The target is an OTU domain-containing protein from Puccinia striiformis.

Target sequence: MSMNREQSKYANVRRRMVEEMERQEIYKNTKYLAVVADEVPYNQILANLAYTASPCHMKHWIVFPWHVALMANAFQRPVIHVSNHIMTTHLPLSHGPTNKAPIFLVYLEGRYHYNPFQFSGSVYPAPPISQSWFKWRSNVARDWEAVIQLNQEEWDQRFPVIPGITLNLEDGSSKD

Starting binder: QVAVIVIVIKQFPSGKIKVLLFPLFPFEEGDEEAEEFEELFEKFLNVDEEDFEEFEEENEDLFEKLEELPEKFFEEDFE

Computed backbone of the complex, before any changes:
């Protein structure tokens, strides 16, 4: 009801995302929305994104994967979604590579954490690219894949698949 | 100058959300302001919902700086 000062701080981000959603035909494609927006209607998505009166609504638009992909397109840079359950790189669908700094969206829910400072460095780590990007990217956006390859290698270095207890713990035959 | 932009979305058990933008700077060290933000962020990661208002009050100056960054950074990217 009353104005929320915290929400006004991101009004430019919301406006930019609304404008991109209105500009690009891909966001009006019902097959695309069915995959990324869980069948939420376009007009409802747009209204939720433009709504600035409540923190609950900001939670709503930020959490859904399509908002992350839209942000990547609107800001023409990688947007990396990190939570306990999701580690995904979203790349622009409609724009070729830029040198703009990536955005990490780090969701802190419950008892879990990535420490965001684990993402710092001259070569930032980028988790695997979302599957929907490969299906829907435009021809100009295809070059992103080569551009981000080093960043994906950096991710694999910093966040390797962790087998059971494979550190030097079993070299002492002490484990268990 | 800014190498990575981190937007941290912390959801408390009540469903309340706090969103902060933390620009991560290059490797060049010795920036006292960067160290203050890193320390604030570590505390922000770990603060419980019941302690959050006191935490904000204790760090009011740094929070004011962080809360003004989103408009500044994203305005420059609105090309």
């Amino acid at each position: 009801m009353s104005m929320n000062r915290e929400q006004s701080k991101y009004a430019n981000v919301r406006r930019r995302m609304v404008e991109e959603m209105e500009r690009q035909e891909i966001y009006k494609n019902t097959k695309y929305l069915a995959v990324v927006a869980d069948e939420v209607p376009y007009n409802q998505i747009l209204a939720n994104l433009a709504y600035t009166a409540s923190p609950c609504h900001m939670k709503h638009w930020i959490v859904f994967p399509w908002h992350v992909a839209l942000m990547a397109n609107a800001f023409q840079r990688p947007v990396i979604h990190v939570s306990n359950h999701i580690m995904t790189t979203h790349l622009p669908l409609s724009h070729g590579p830029t040198n703009k700094a990536p955005i990490f969206l780090v969701y802190l829910e419950g008892r879990y954490h990535y420490n965001p400072f684990q993402f710092s460095g001259s070569v930032y780590p980028a988790p695997p690219i979302s599957q929907s990007w490969f299906k829907w990217r435009s021809n100009v956006a295809r070059d992103w894949e080569a551009v981000i390859q080093l960043n994906q290698e950096e991710w694999d270095q910093r966040f390797p698949v962790i087998p059971g207890i494979t550190l030097n713990l079993e070299d002492g035959s002490s484990k268990d | 100058q800014v190498a990575v932009i981190v937007i941290v979305i912390k959801q408390f058990p009540s469903g309340k959300i706090k969103v902060l933008l933390f620009p991560l700077f290059p490797f060049e060290e010795g920036d006292e302001e960067a160290e203050e933000f890193e320390e604030l962020f570590e505390k922000f990661l770990n603060v419980d919902e019941e302690d959050f208002e006191e935490f904000e009050e204790e760090n009011e100056d740094l929070f004011e700086k962080l809360e003004e960054l989103p408009e500044k950074f994203f305005e420059e990217d609105f090309e």

All structures and binding changes here were computed by a predictive model, not measured.

## Mutant 1: Gln11→Met

Gln11, on the binder's first strand, formed a backbone hydrogen bond with target Leu108. Substituting Met was predicted to be tolerated, with no real gain, and was not kept. Met added packing against target Tyr107 and preserved the hydrogen bond, which needs no particular side chain.

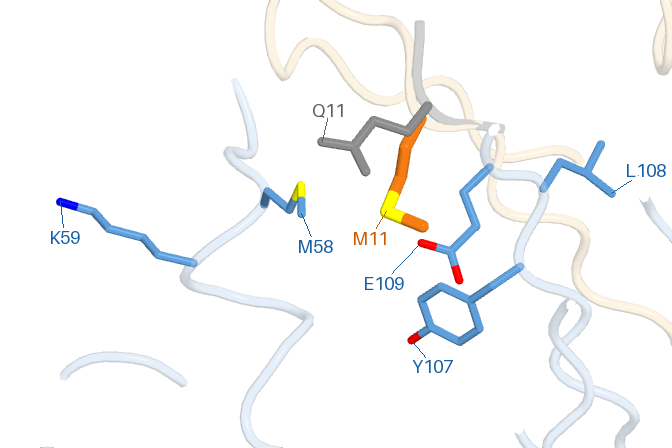
Gln11→Met near target Tyr107 and Leu108, with the old side chain gray, the new one orange and target residues blue. Each close-up shows one of several predicted models, with close polar atoms joined by dashes; the text goes by what most predictions agree on, which may be fewer bonds.

## Mutant 2: Glu75→Val

Glu75, in the binder's second helix, only grazed target Asn12. Predicted affinity decreased sharply with Val, and the binder could not be placed reliably. So slight a contact hardly explains this; β-branched Val may have suited the helix poorly.

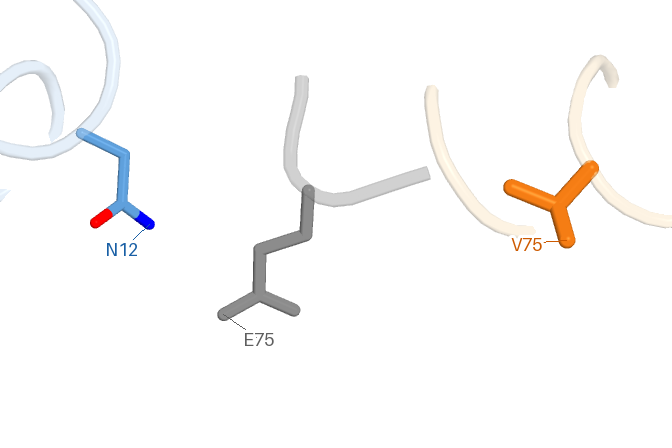
Glu75→Val overlaid on the earlier pose, near target Asn12.

## Mutant 3: Phe78→Met

The binder's loop residue Phe78 rested against target Asn12 and Arg16. Met left predicted affinity essentially unchanged and was not adopted. It made no lasting contact, but binder Phe73 now reached target Arg77 and Ile103, perhaps compensating.

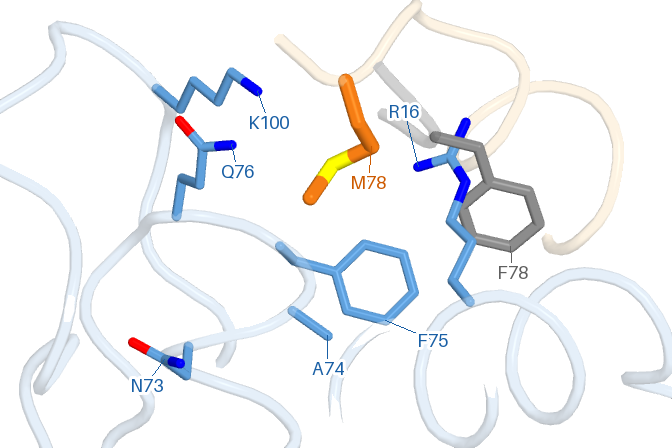
Phe78→Met near target Arg16 and Phe75, with the old binder overlaid on the new pose.

## Mutant 4: Ile7→Leu

Ile7, in the binder's first strand, packed against target Ile103 and Leu105 and made backbone hydrogen bonds with Phe104 and Val106. The calculation disfavored Leu. The pose became uncertain, suggesting that side-chain shape mattered here in the starting design.

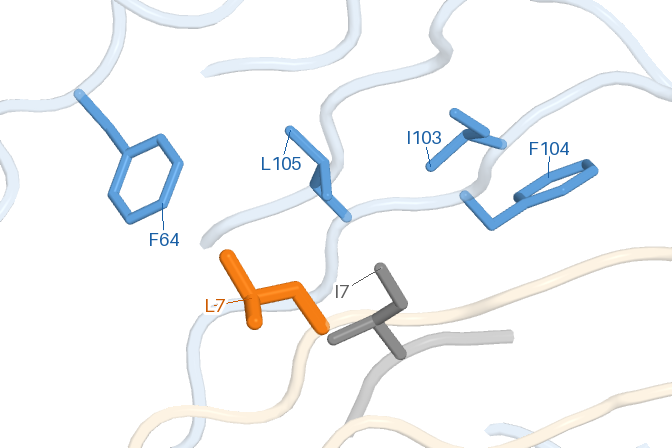
Ile7→Leu beside target Ile103, Phe104 and Leu105.

## Mutant 5: Val8→Ser

Next along that strand, Val8 leaned on target Leu108. The Ser mutant was expected to be a much weaker binder and had no dependable pose. Small, polar Ser probably sacrificed both hydrophobic packing and Val's preference for strands.

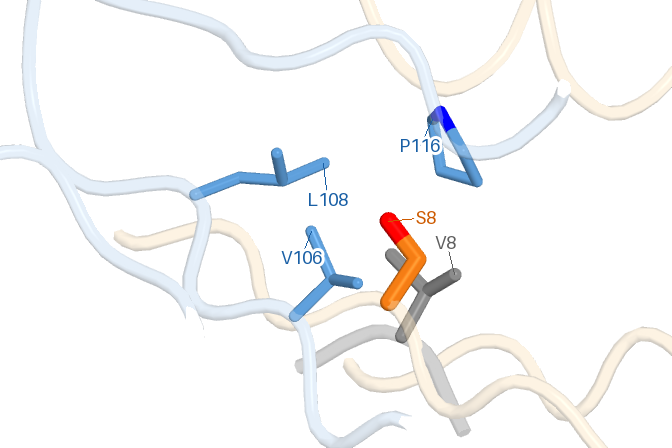
Val8→Ser overlaid on the earlier pose, near target Val106, Leu108 and Pro116.

## Mutant 6: Val8→Ala

Ala put a small nonpolar group in place of the same Val against target Leu108. This too was predicted to be severely damaging, leaving the binding mode unresolved. Ser's polarity was therefore unlikely to be the whole problem; the position seemed to need Val's bulk or branching.

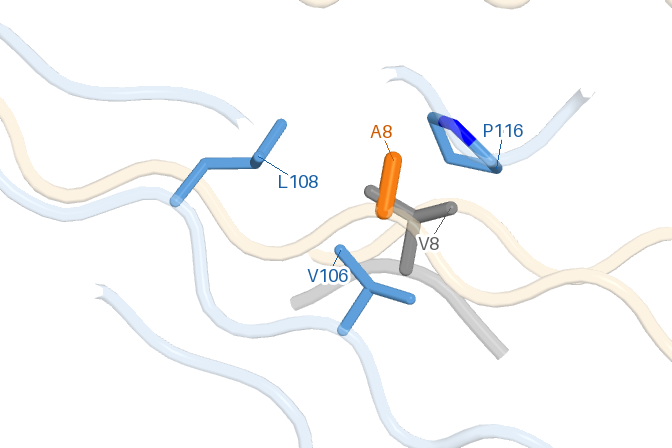
Val8→Ala overlaid on the earlier pose, near target Val106, Leu108 and Pro116.

## Mutant 7: Val4→Thr/Ile7→Leu/Phe63→Leu

On the binder's first strand, Val4 touched target Pro102 and Phe104, and Ile7 touched Ile103 and Leu105; Phe63, in its second helix, had no consistent target contact. Predicted affinity was lower for the combination, and no trustworthy pose emerged. Thr introduced a hydroxyl at a nonpolar contact, but Leu7 alone had already been disfavored, so the other substitutions could not be judged.

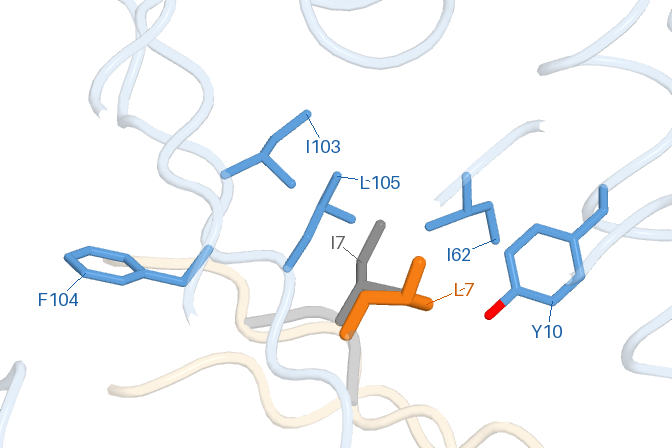
Ile7→Leu from the triple mutant, near target Tyr10, Ile103 and Leu105.

## Mutant 8: Phe74→Ile

From the binder's second helix, Phe74 contacted target Val13, Phe75 and Ile103. With Ile, predicted affinity fell and the placement became doubtful. A shorter, branched side chain presumably covered this hydrophobic patch less well than the ring.

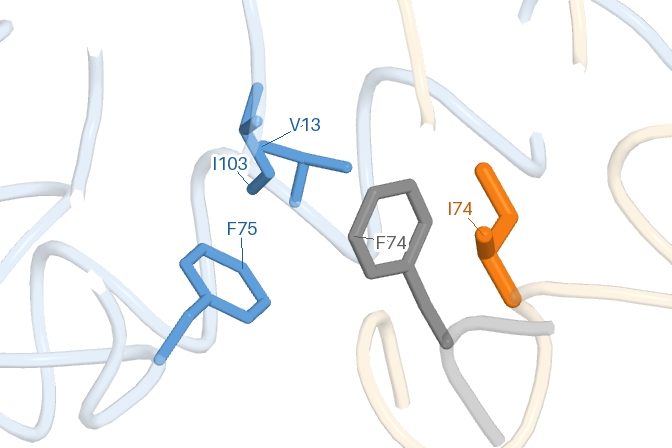
Phe74→Ile among target Val13, Phe75 and Ile103.

## Mutant 9: Glu38→Lys/Phe63→Leu/Glu67→Asp

Glu38, in the binder's first helix, lay against target Phe117. In the second, Phe63 had no regular target partner, and Glu67 formed a salt bridge with target Lys9. The mutant was expected to be a stronger binder and became the working design.

Lys38 still touched Phe117, Leu63 stayed off the interface, and Asp67 paired with target Arg5 as well as Lys9. Binder Phe22 also gained contact with Phe117. Better charge pairing may have helped, though no substitution was isolated.

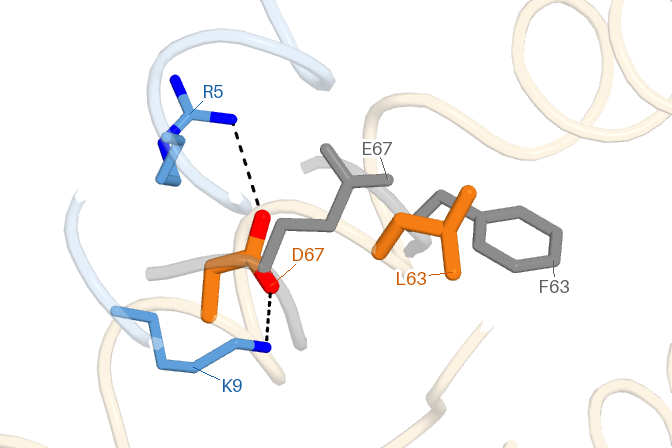
Glu67→Asp and Phe63→Leu, shown with target Arg5 and Lys9.

## Mutant 10: Phe22→Leu

Phe22, on the binder's second strand, now packed against target Phe117. Leu was predicted to be advantageous and was carried forward. It touched both Pro116 and Phe117, while binder Pro26 reached target Gly121. The smaller hydrophobe may have let the surfaces settle closer together.

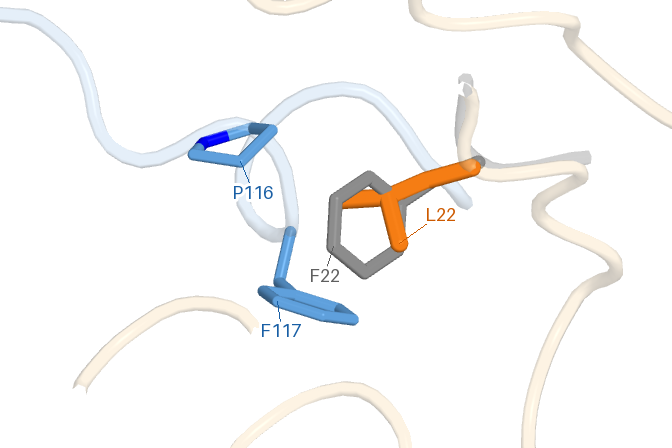
Phe22→Leu against target Pro116 and Phe117.

## Mutant 11: Ile17→Thr

Ile17, also on the second strand, only brushed target Glu6. Predicted affinity was lower with Thr, so Ile stayed. Thr contacted target Lys59, but binder Asp67 lost its salt bridge to Arg5 and binder Pro26 left Gly121. The cost may have come from a shift in the whole binder.

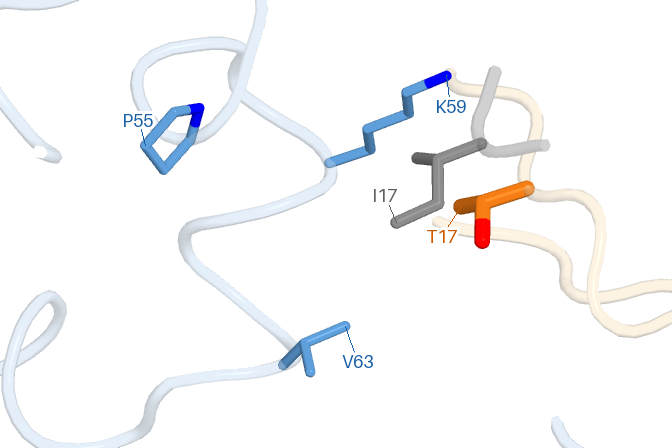
Ile17→Thr near target Pro55, Lys59 and Val63.

## Mutant 12: Ile5→Val/Leu24→Ile/Asp67→His

Binder Ile5 packed against target Ile103, with a backbone bond to Phe104. Binder Leu24 touched target Phe117, and Asp67 formed salt bridges with target Arg5 and Lys9. The calculation strongly disfavored this mutant.

Val5 retained backbone pairing but lost Ile103, while Ile24 touched Phe117 and Ser120. His67 stayed against Arg5 and Lys9 without salt bridges. Losing the negative charge and shortening residue 5 were both plausible causes.

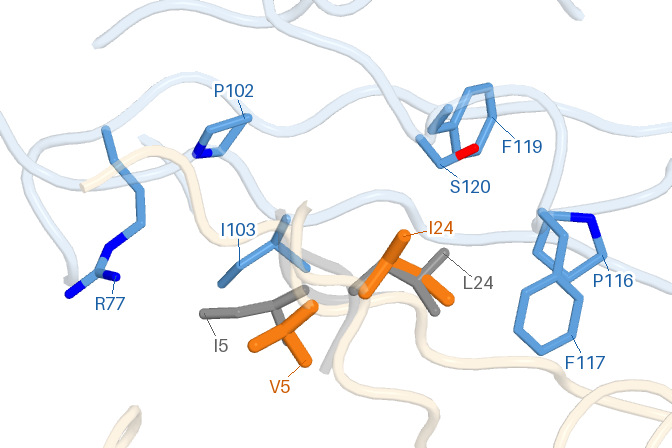
Ile5→Val and Leu24→Ile near target Pro102, Ile103, Phe117 and Ser120.

## Mutant 13: Phe41→Ser

Phe41, in the binder's first helix, covered target Pro116 and Phe117. Predicted affinity dropped steeply with Ser. It reached only Phe117, and binder Phe37 and Phe44 lost their contacts with target Phe117 and Leu108, respectively. The large ring probably supported a whole hydrophobic cluster.

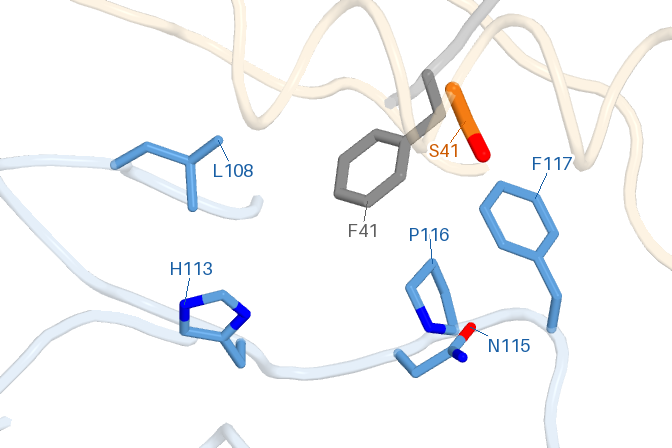
Phe41→Ser near target His113, Pro116 and Phe117.

## Mutant 14: Ile7→Leu

This substitution was retried in the working design, where Ile7 still packed against target Ile103 and Leu105. Predicted affinity increased, and Leu was kept. It preserved that packing and the backbone bonds while also reaching target Tyr10.

The same change had been disfavored in the starting design. The intervening substitutions may have positioned the strand so that Leu's shape became useful.

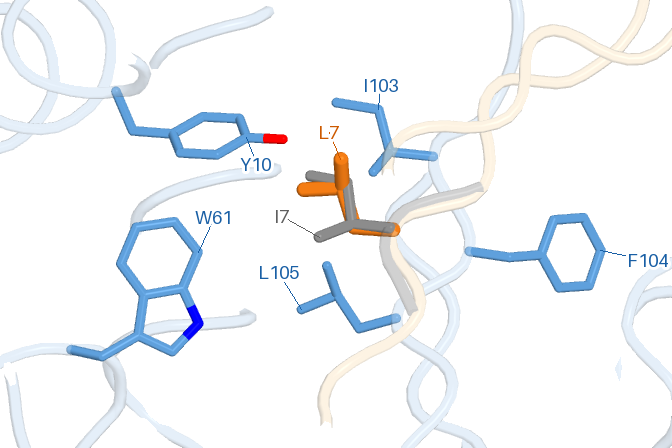
Ile7→Leu near target Tyr10, Trp61, Ile103 and Leu105.

## Mutant 15: Leu24→Tyr/Glu42→Arg/Asp77→Ser

Binder Leu24 contacted target Phe117 and Ser120, while Glu42 in the first helix had no persistent target contact. Asp77, in the second helix, touched target Phe75 and formed salt bridges with Arg77 and Lys100. Together, the substitutions were predicted to be highly damaging, and the model could not settle on a pose. Ser removed the charge behind those bridges and Tyr may have crowded its site, but their effects could not be separated.

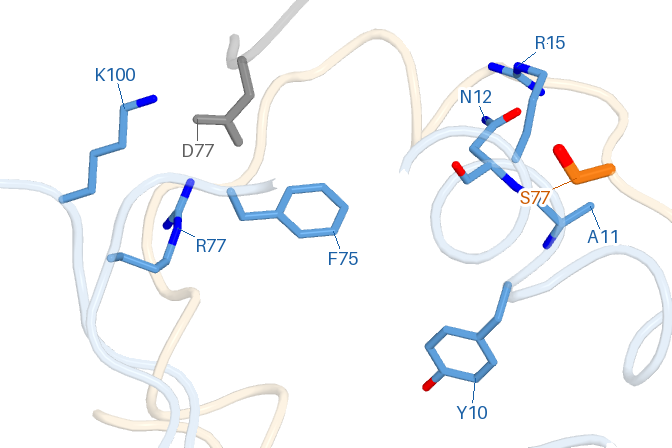
Asp77→Ser overlaid on the earlier pose, near target Phe75, Arg77 and Lys100.

## Mutant 16: Val2→Asn/Leu7→Val/Lys38→Arg

The binder's loop residue Val2 had no stable target contact. Its Leu7 touched target Tyr10, Ile103 and Leu105, and its Lys38 met target Phe117. This mutant was expected to be a far weaker binder and was discarded.

Asn2 skimmed target Ser122, and Arg38 stayed on Phe117. Val7 kept its backbone bonds and Leu105 contact but lost Tyr10 and Ile103, making its shorter reach a likely, though unproven, cause.

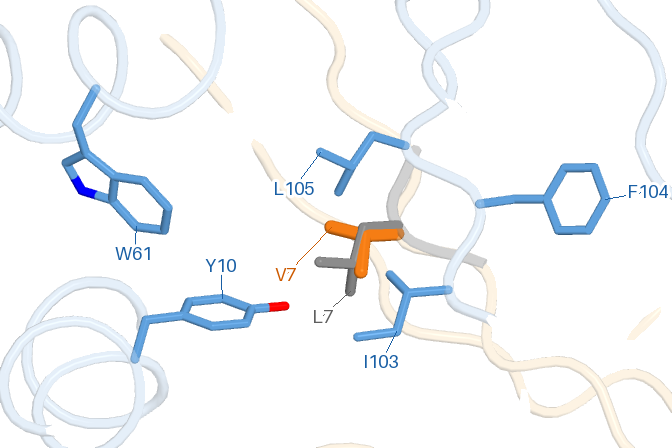
Leu7→Val near target Tyr10, Ile103 and Leu105.

## The final design

Mutant 14 was the best overall, carrying Ile7→Leu/Phe22→Leu/Glu38→Lys/Phe63→Leu/Glu67→Asp. Its predicted affinity was much higher than the starting binder's, and its interface was modelled with confidence.

Final sequence: QVAVIVLVIKQFPSGKIKVLLLPLFPFEEGDEEAEEFKELFEKFLNVDEEDFEEFEEENEDLLEKLDELPEKFFEEDFE

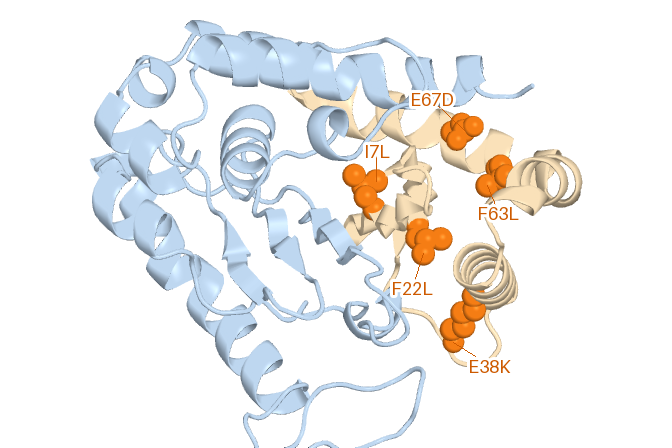
The final complex, with the target pale blue, the binder pale orange and the substituted side chains as orange spheres.

## What this target wants

The predictions favored a binder strand, residues 5 to 9, paired through its backbone with target Pro102 to Leu108 and lined with hydrophobic side chains. Position 8 needed Val rather than Ser or Ala. Position 7 did best with Leu reaching target Tyr10, but only after other substitutions were in place.

Around that strand, the calculation preferred binder Phe41 and the smaller Leu22 against target Pro116 and Phe117, Phe74 against target Val13, Phe75 and Ile103, and Ile over Thr at binder position 17. Acidic side chains appeared to suit the basic patches, with binder Asp67 facing target Arg5 and Lys9, and Asp77 facing target Arg77 and Lys100, although neither was tested alone. Binder positions 11 and 78 tolerated Met.

The predictions argued against shrinking the hydrophobic anchors at binder positions 8, 41 and 74, placing Val at helical position 75 and, less certainly, neutralizing either Asp.